Target: CHRD domain-containing protein from Candidatus Peregrinibacteria

Target sequence: MKRVQPFLISFSLLLLACSRTTVGVDSESIGEQVVPQVIPGPGPVEVPGHGQELWFAVGAMTGAPGVNANGVAQAHYLEDGTGIVTVQLNIERAPEGSFFEAWLVSPSGRISLGHLRTPFGDVRHSLKYLEKQDVRSYGKLEVTRELDDGNAAPGVVVAEAMLKERNR

Starting minibinder: QVLLYFLQEIYNYIVIVENYIDDPEEGRKHLKKYKKNFPFIEKVYLKNRGIDDDKEVRYYFKLALKILEAFLKFLEKQ

Structure prediction before any mutation:
Amino acid sequence: MKRVQPFLISFSLLLLACSRTTVGVDSESIGEQVVPQVIPGPGPVEVPGHGQELWFAVGAMTGAPGVNANGVAQAHYLEDGTGIVTVQLNIERAPEGSFFEAWLVSPSGRISLGHLRTPFGDVRHSLKYLEKQDVRSYGKLEVTRELDDGNAAPGVVVAEAMLKERNR
Amino acid sequence: QVLLYFLQEIYNYIVIVENYIDDPEEGRKHLKKYKKNFPFIEKVYLKNRGIDDDKEVRYYFKLALKILEAFLKFLEKQ
């Protein structure tokens, strides 16, 4: 099926026209995450105010055993030391009194990326993390269901993605 | 609203295919899981929207599935 490449190019150009940037993860001018967060294309990507992309990784989101979920996670590390992580997850809405939280995970530790949001009231959940943080060493993204009770007790993993570095 | 969900799904399929082109067996695994989950995700979509049935939702979920199957066939030829 050779139509995949022309479709990818057209989709990427649509994103460029909306944001004026070459990195979809810095797309606040779009207003929501229905447009691709990552622009597939040749060569280095530059993010205004943060420099060139030094590293990019991607993984397909999969549900934990017994959990129906799918989606994509993407991670970028930029020249100025900024890490950007985006998550797009289709999953049943968390029960009342709970929420979904994303984490970067490695054998040596984990960091919180924040809460997933579901602005459309359907299966779509999304997150954009943008901080001065080297995100390259974690290797895995996990999504947990957490109780909204102020307790820091570990949540249940409901989905994960293995982040695979890609050259572009 | 469902059009935007459809566009997001197509983007996710493209990301998987493009970034797993050098490991098409793994790419196929992820797309097959997408396919297996499709009827459940459609039911949850309707439930979360508070609607029983919707012709536009059925149309775009069916279209997304057709495109997913085309991407699976593409990866099978690798």
């Amino acid at each position: 099926m050779k139509r995949v490449q022309p479709f990818l190019i057209s989709f990427s150009l649509l994103l460029l026209a909306c944001s004026r940037t070459t990195v979809g993860v810095d797309s606040e001018s779009i207003g929501e995450q229905v447009v691709p967060q990552v622009i597939p294309g040749p060569g280095p990507v530059e993010v205004p105010g943060h420099g060139q992309e030094l590293w990019f990784a991607v993984g397909a989101m999969t549900g934990a055993p017994g959990v129906n979920a799918n989606g994509v996670a993407q991670a970028h590390y930029l020249e100025d030391g900024t890490g950007i992580v985006t998550v797009q997850l289709n999953i049943e809405r968390a029960p009342e009194g709970s929420f979904f939280e994303a984490w970067l995970v490695s054998p040596s530790g984990r960091i919180s990326l924040g809460h997933l949001r579901t602005p459309f009231g359907d299966v779509r959940h999304s997150l954009k993390y943008l901080e001065k943080q080297d995100v390259r060493s974690y290797g895995k993204l996990e999504v947990t269901r957490e109780l909204d009770d102020g307790n820091a007790a570990p949540g249940v993993v409901v989905a994960e993605a293995m982040l695979k570095e890609r050259n572009r | 609203q469902v059009l935007l969900y459809f566009l997001q799904e197509i983007y996710n399929y493209i990301v998987i295919v493009e970034n797993y082109i050098d490991d098409p067996e793994e790419g196929r695994k992820h797309l097959k899981k997408y396919k297996k989950n499709f009827p459940f995700i459609e039911k949850v979509y309707l439930k979360n929207r508070g609607i029983d049935d919707d012709k536009e939702v059925r149309y775009y979920f069916k279209l997304a599935l057709k495109i997913l199957e085309a991407f699976l066939k593409f990866l099978e030829k690798q």

All structures and outcomes here are computed predictions, not measurements.

## Binder positions 30 and 44

Problem: The first parent, or design to beat, is the starting binder. Its H30 rests against target A60, and its V44 against target E92 and V123. With H30->F and V44->N, would the predicted complex be more or less stable?

Solution: About equally stable, so the parent stays. F30 adds target T62, N44 keeps only target V123, and the binder settles a little differently. Gains and losses may cancel.

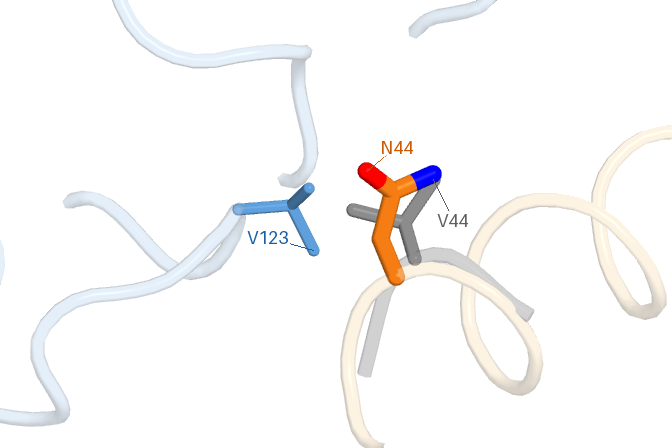
V44->N near target V123, with the old binder overlaid on the new pose (old side chain gray, new one orange, target residues blue). Here and below, any dashes link polar atoms that lie close in one sampled model; the discussion ignores those that don't recur across predictions.

## Binder positions 20, 41 and 70

Problem: Binder Y20 grazes target V58 and G59, I41 leans on target V123, and A70 has no lasting contact. Is Y20->F, I41->E and A70->F a predicted improvement or regression?

Solution: A large regression, with no reliable docked structure. A charge beside the target's nonpolar V123 is a plausible cause, though no swap is tested alone.

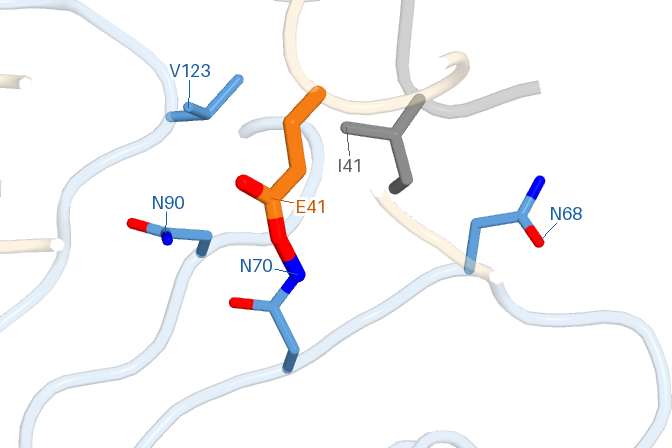
I41->E with target N68, N70, N90 and V123.

## Binder positions 45 and 48

Problem: Binder Y45 lies against target D122 and V123, while N48 hydrogen-bonds with target R93 and D122 through backbone atoms. Does the variant with Y45->R and N48->S lose predicted affinity?

Solution: Yes, a great deal, and its placement is uncertain. Losing the ring and shortening residue 48 may leave this target loop poorly covered.

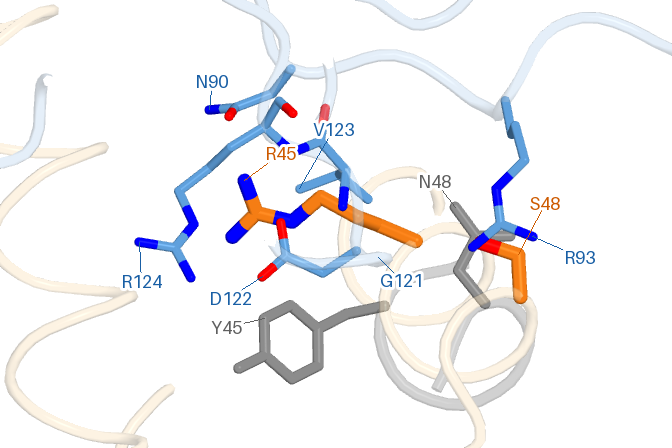
N48->S and Y45->R overlaid on the parent's pose, near target R93, D122 and V123.

## Binder positions 22 and 49

Problem: Binder D22 forms a salt bridge with target R166, and R49 touches target D122. Is the predicted interaction likely to be reinforced by D22->Y and R49->H?

Solution: No, likely badly undermined, and no trustworthy complex emerges. Each swap removes a charge that complements its target neighbour, which may explain the drop.

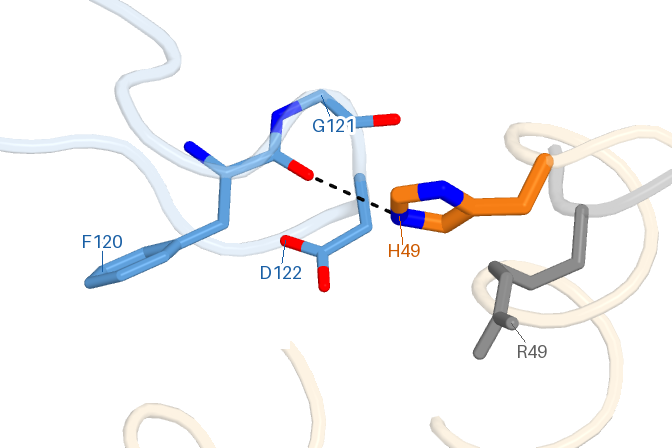
R49->H with target F120, G121 and D122.

## Binder positions 14, 70 and 74

Problem: Binder I14 sits against target F7 and L8, while A70 and F74, in the binder's third helix, make no consistent contact. In what direction, if any, would I14->M, A70->P and F74->Y move predicted binding?

Solution: Sharply downward, with no dependable binding mode. Proline cannot donate a backbone hydrogen bond and may disrupt the helix, though the other swaps could contribute.

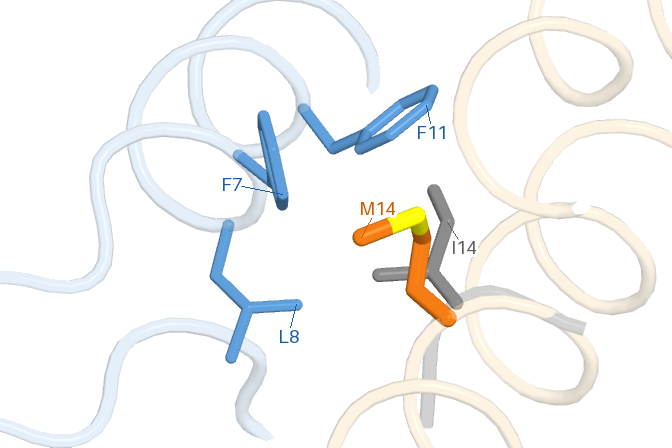
I14->M with target F7, L8 and F11.

## Binder positions 4, 8 and 22

Problem: Binder L4 brushes target R124, Q8 meets target Q88, and D22 pairs with target R166. Going by the predictions, should L4->I, Q8->F and D22->N be avoided?

Solution: Yes, predicted binding drops steeply. I4 reaches target F120 and F8 still meets target Q88, but N22 loses the salt bridge, and binder Y5 and I41 leave target V123. Both variants replacing D22 fare badly, suggesting its charge matters.

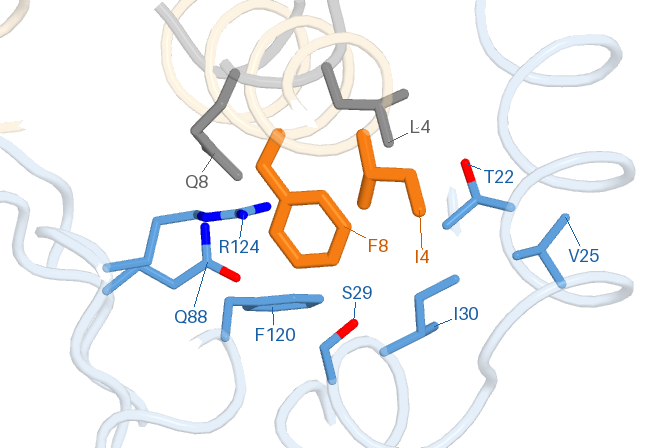
Q8->F and L4->I near target Q88, F120 and R124.

## Binder positions 16 and 49

Problem: Binder I16 nestles against target A60 and V72, and R49 touches target D122. If I16->M and R49->V went in, would the modelled complex be more or less stable?

Solution: Far less stable, with no convincing placement. Flexible methionine may fit the small nonpolar patch poorly, and valine lacks arginine's reach and charge. Either could be responsible.

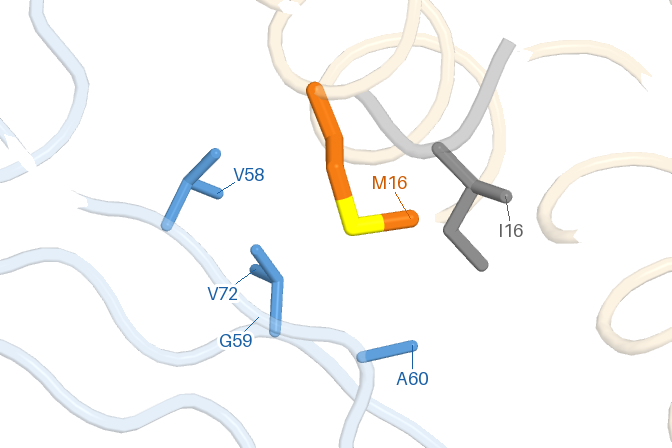
I16->M with target V58, G59, A60 and V72.

## Binder positions 11, 16 and 48

Problem: Binder Y11 touches target F11 and hydrogen-bonds to target Q74 and the V38 backbone. Binder I16 covers target A60 and V72, and N48 holds target R93 and D122. Is Y11->M, I16->E and N48->D a predicted improvement or regression?

Solution: A severe regression, leaving the docking unresolved. Glutamate on a nonpolar patch is a likely culprit, but the swaps cannot be separated.

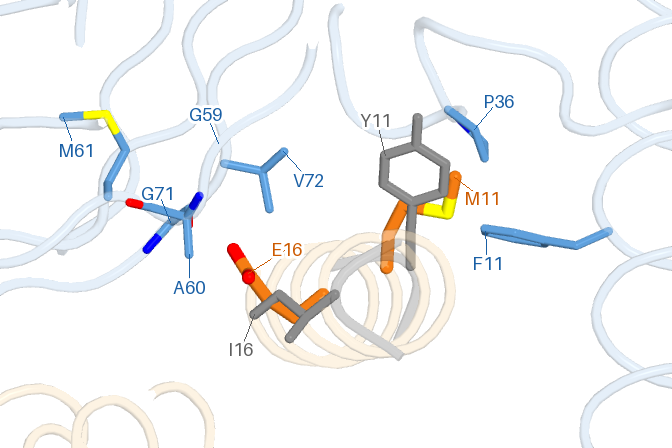
Y11->M and I16->E overlaid on the parent's pose, near target F11, A60 and V72.

## Binder positions 11 and 37

Problem: Binder Y11 engages target F11, V38 and Q74, while N37 touches target N68 and hydrogen-bonds to the target's A69 backbone. Does the variant with Y11->T and N37->S lose predicted affinity?

Solution: No, it gains predicted affinity and becomes the parent. T11 only skims target V38, so the tyrosine's contacts appear dispensable. S37 keeps the old contacts and adds a hydrogen bond to target N70, perhaps because a short polar side chain fits closer.

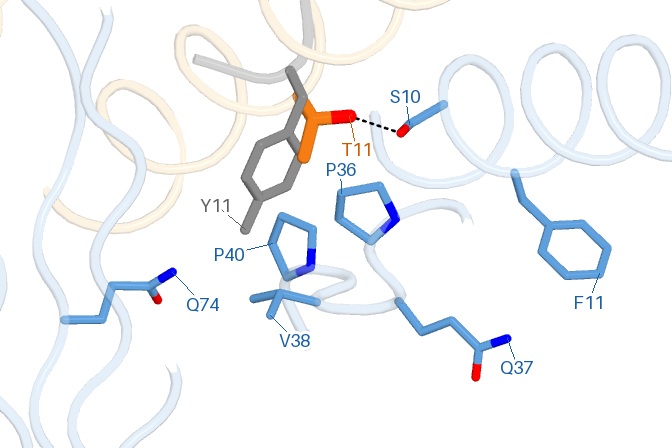
Y11->T near target F11, Q37, V38 and Q74.

## Binder positions 21 and 23

Problem: In a binder loop, I21 has no regular partner, while D23 now forms a salt bridge with target R166. Are I21->V and D23->E likely to reinforce the predicted interaction?

Solution: No, they likely undermine it greatly. V21 finds target V4, but E23 loses the bridge and the binder repositions, giving up contacts with target Q74, Q88 and V123. Keeping the charge may not suffice when side-chain length changes.

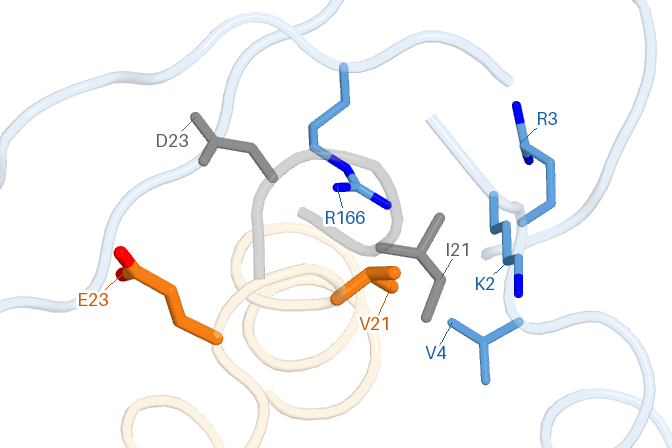
I21->V and D23->E near target V4 and R166.

## Binder positions 5 and 19

Problem: Binder Y5 rests on target V123 and R124. Binder N19 touches target F56 and V58, and its backbone hydrogen-bonds to target R166. Which way, if any, would Y5->F and N19->A move predicted binding?

Solution: Upward, and both swaps carry forward. F5 lies against target N90 and R124. A19 retains target V58 and R166 and adds a backbone hydrogen bond to target K164. Small, helix-friendly alanine may allow a closer approach, though F5 could share the credit.

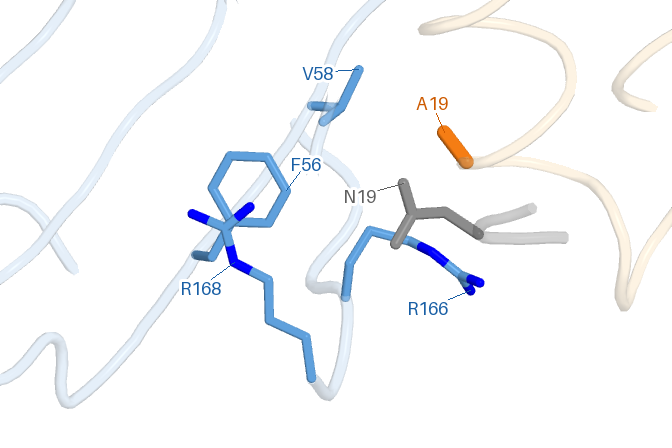
N19->A with target F56, V58, R166 and R168.

## Binder positions 1 and 4

Problem: Binder Q1 lightly touches target R124, as does L4, which also grazes target F120. On predicted binding, should Q1->L and L4->I be avoided?

Solution: Yes, predicted binding drops. Both new residues merely brush target R124, while binder Q8 and N12 lose their hold on target Q88. That indirect loss may matter more than the swapped residues' own contacts.

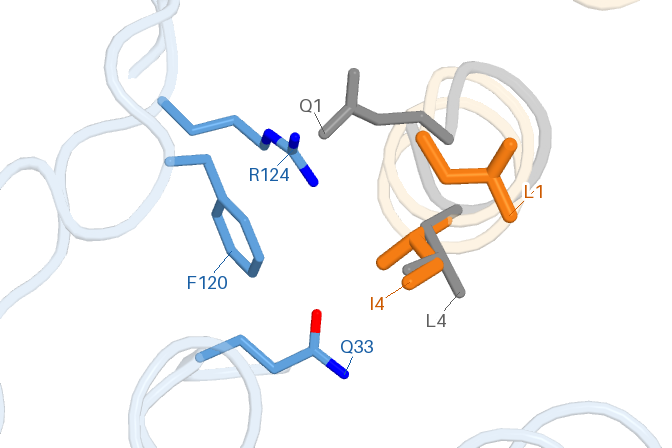
L4->I and Q1->L with target Q33, F120 and R124.

## Binder positions 5 and 15

Problem: Binder F5 contacts target N90 and R124, and V15 sits against target V58, V72 and Q74. Would F5->L and V15->T make the computed complex more or less stable?

Solution: Less stable. L5 keeps only target R124. T15 has the same neighbours as before but brings a hydroxyl to a largely nonpolar spot, which may be costly, as may losing the ring.

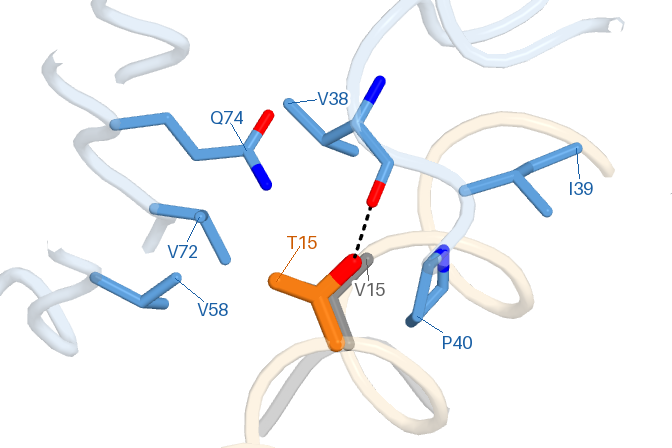
V15->T near target V58, V72 and Q74.

## Binder positions 3, 18 and 48

Problem: Binder L3 has no settled contact. Binder E18 touches target L8 and hydrogen-bonds through its backbone to target R166, while N48 meets target D122 and the V123 backbone. Is L3->Y, E18->W and N48->D a predicted improvement or regression?

Solution: An improvement, and the new parent. Y3 reaches target C18, W18 spreads across target L8, P40, F56 and R166, and D48 adds a salt bridge with target R93. Nonpolar burial and charge pairing probably both help. The earlier setback involving N48->D may therefore reflect its companion swaps or its different parent.

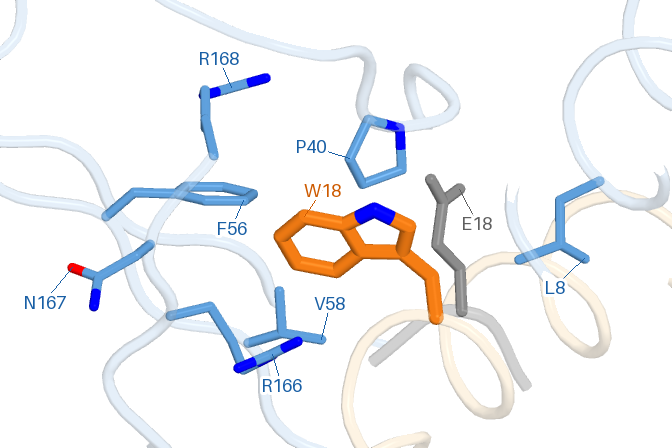
E18->W near target L8, P40, F56 and R166.

## Binder positions 15 and 48

Problem: Binder V15 touches target V72 and Q74, and D48 pairs with target R93 beside D122 and V123. Does the variant with V15->I and D48->E lose predicted affinity?

Solution: No, predicted affinity is about preserved, and the parent stays. I15 trades target Q74 for I39. E48 keeps the salt bridge but approaches the target's negative E92, possibly offsetting any gain.

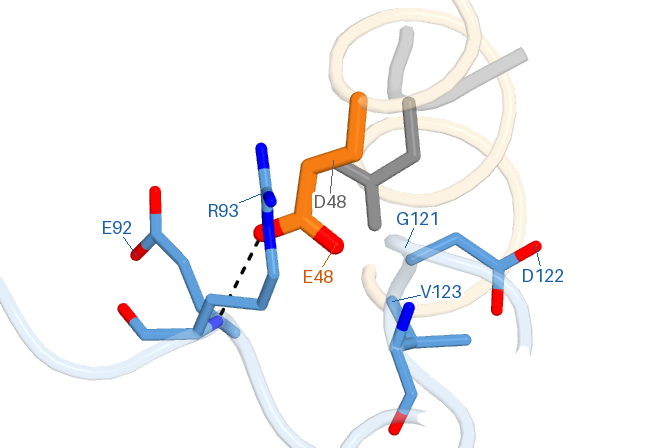
D48->E near target E92, R93, D122 and V123.

## Binder positions 34 and 40

Problem: Binder Y34 lies over target N70 and G71, and F40 against target N68 and E92. Is the predicted interaction likely to be reinforced by Y34->A and F40->Y?

Solution: No, likely much undermined. A34 scarcely reaches target N70, Y40 trades target N68 for V123, and binder Q8 loses its hydrogen bonds to target Q88 and N90. Removing the broad ring at 34 may unsettle the interface, although Y40 could contribute.

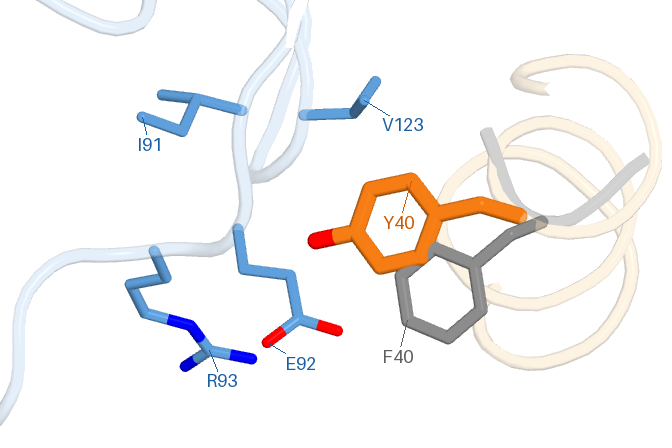
F40->Y near target E92, R93 and V123, with the old binder overlaid on the new pose.

## What the target wants

The best design carries L3->Y, Y5->F, Y11->T, E18->W, N19->A, N37->S and N48->D. It is predicted to bind far better than the start, with a confidently modelled interface.

Final sequence: QVYLFFLQEITNYIVIVWAYIDDPEEGRKHLKKYKKSFPFIEKVYLKDRGIDDDKEVRYYFKLALKILEAFLKFLEKQ

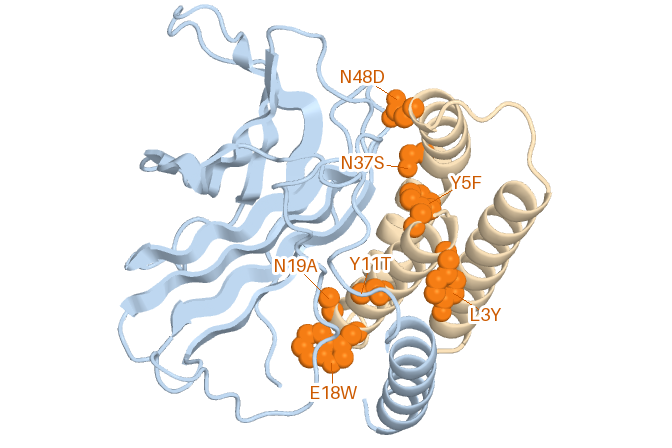
The final complex, with the target pale blue, the binder pale orange and side chains that differ from the start as orange spheres.

Because the swaps come in groups, single-position preferences are inferences. On the binder's first helix, the predictions favor nonpolar I14 against target F11 and I39, valine or isoleucine at 15 and I16 against target V72, and a large ring at 18 over target L8, P40 and F56. They also favor rings at 3 and 5, small residues at 11 and 19, and polar Q8 and N12 facing target Q88.

On the second helix, they favor aromatic Y34 and short, polar S37 by target N70, with I41 and Y45 covering target V123. Complementary charges flank the interface: binder D22 for target K164 and R166, an acid at 48 for target R93, and binder R49 for target D122.

The predictions argue against polar or charged swaps at binder positions 15, 16 and 41, replacing D22, D23 or R49, removing the rings at 34 and 45, and placing proline in the third helix.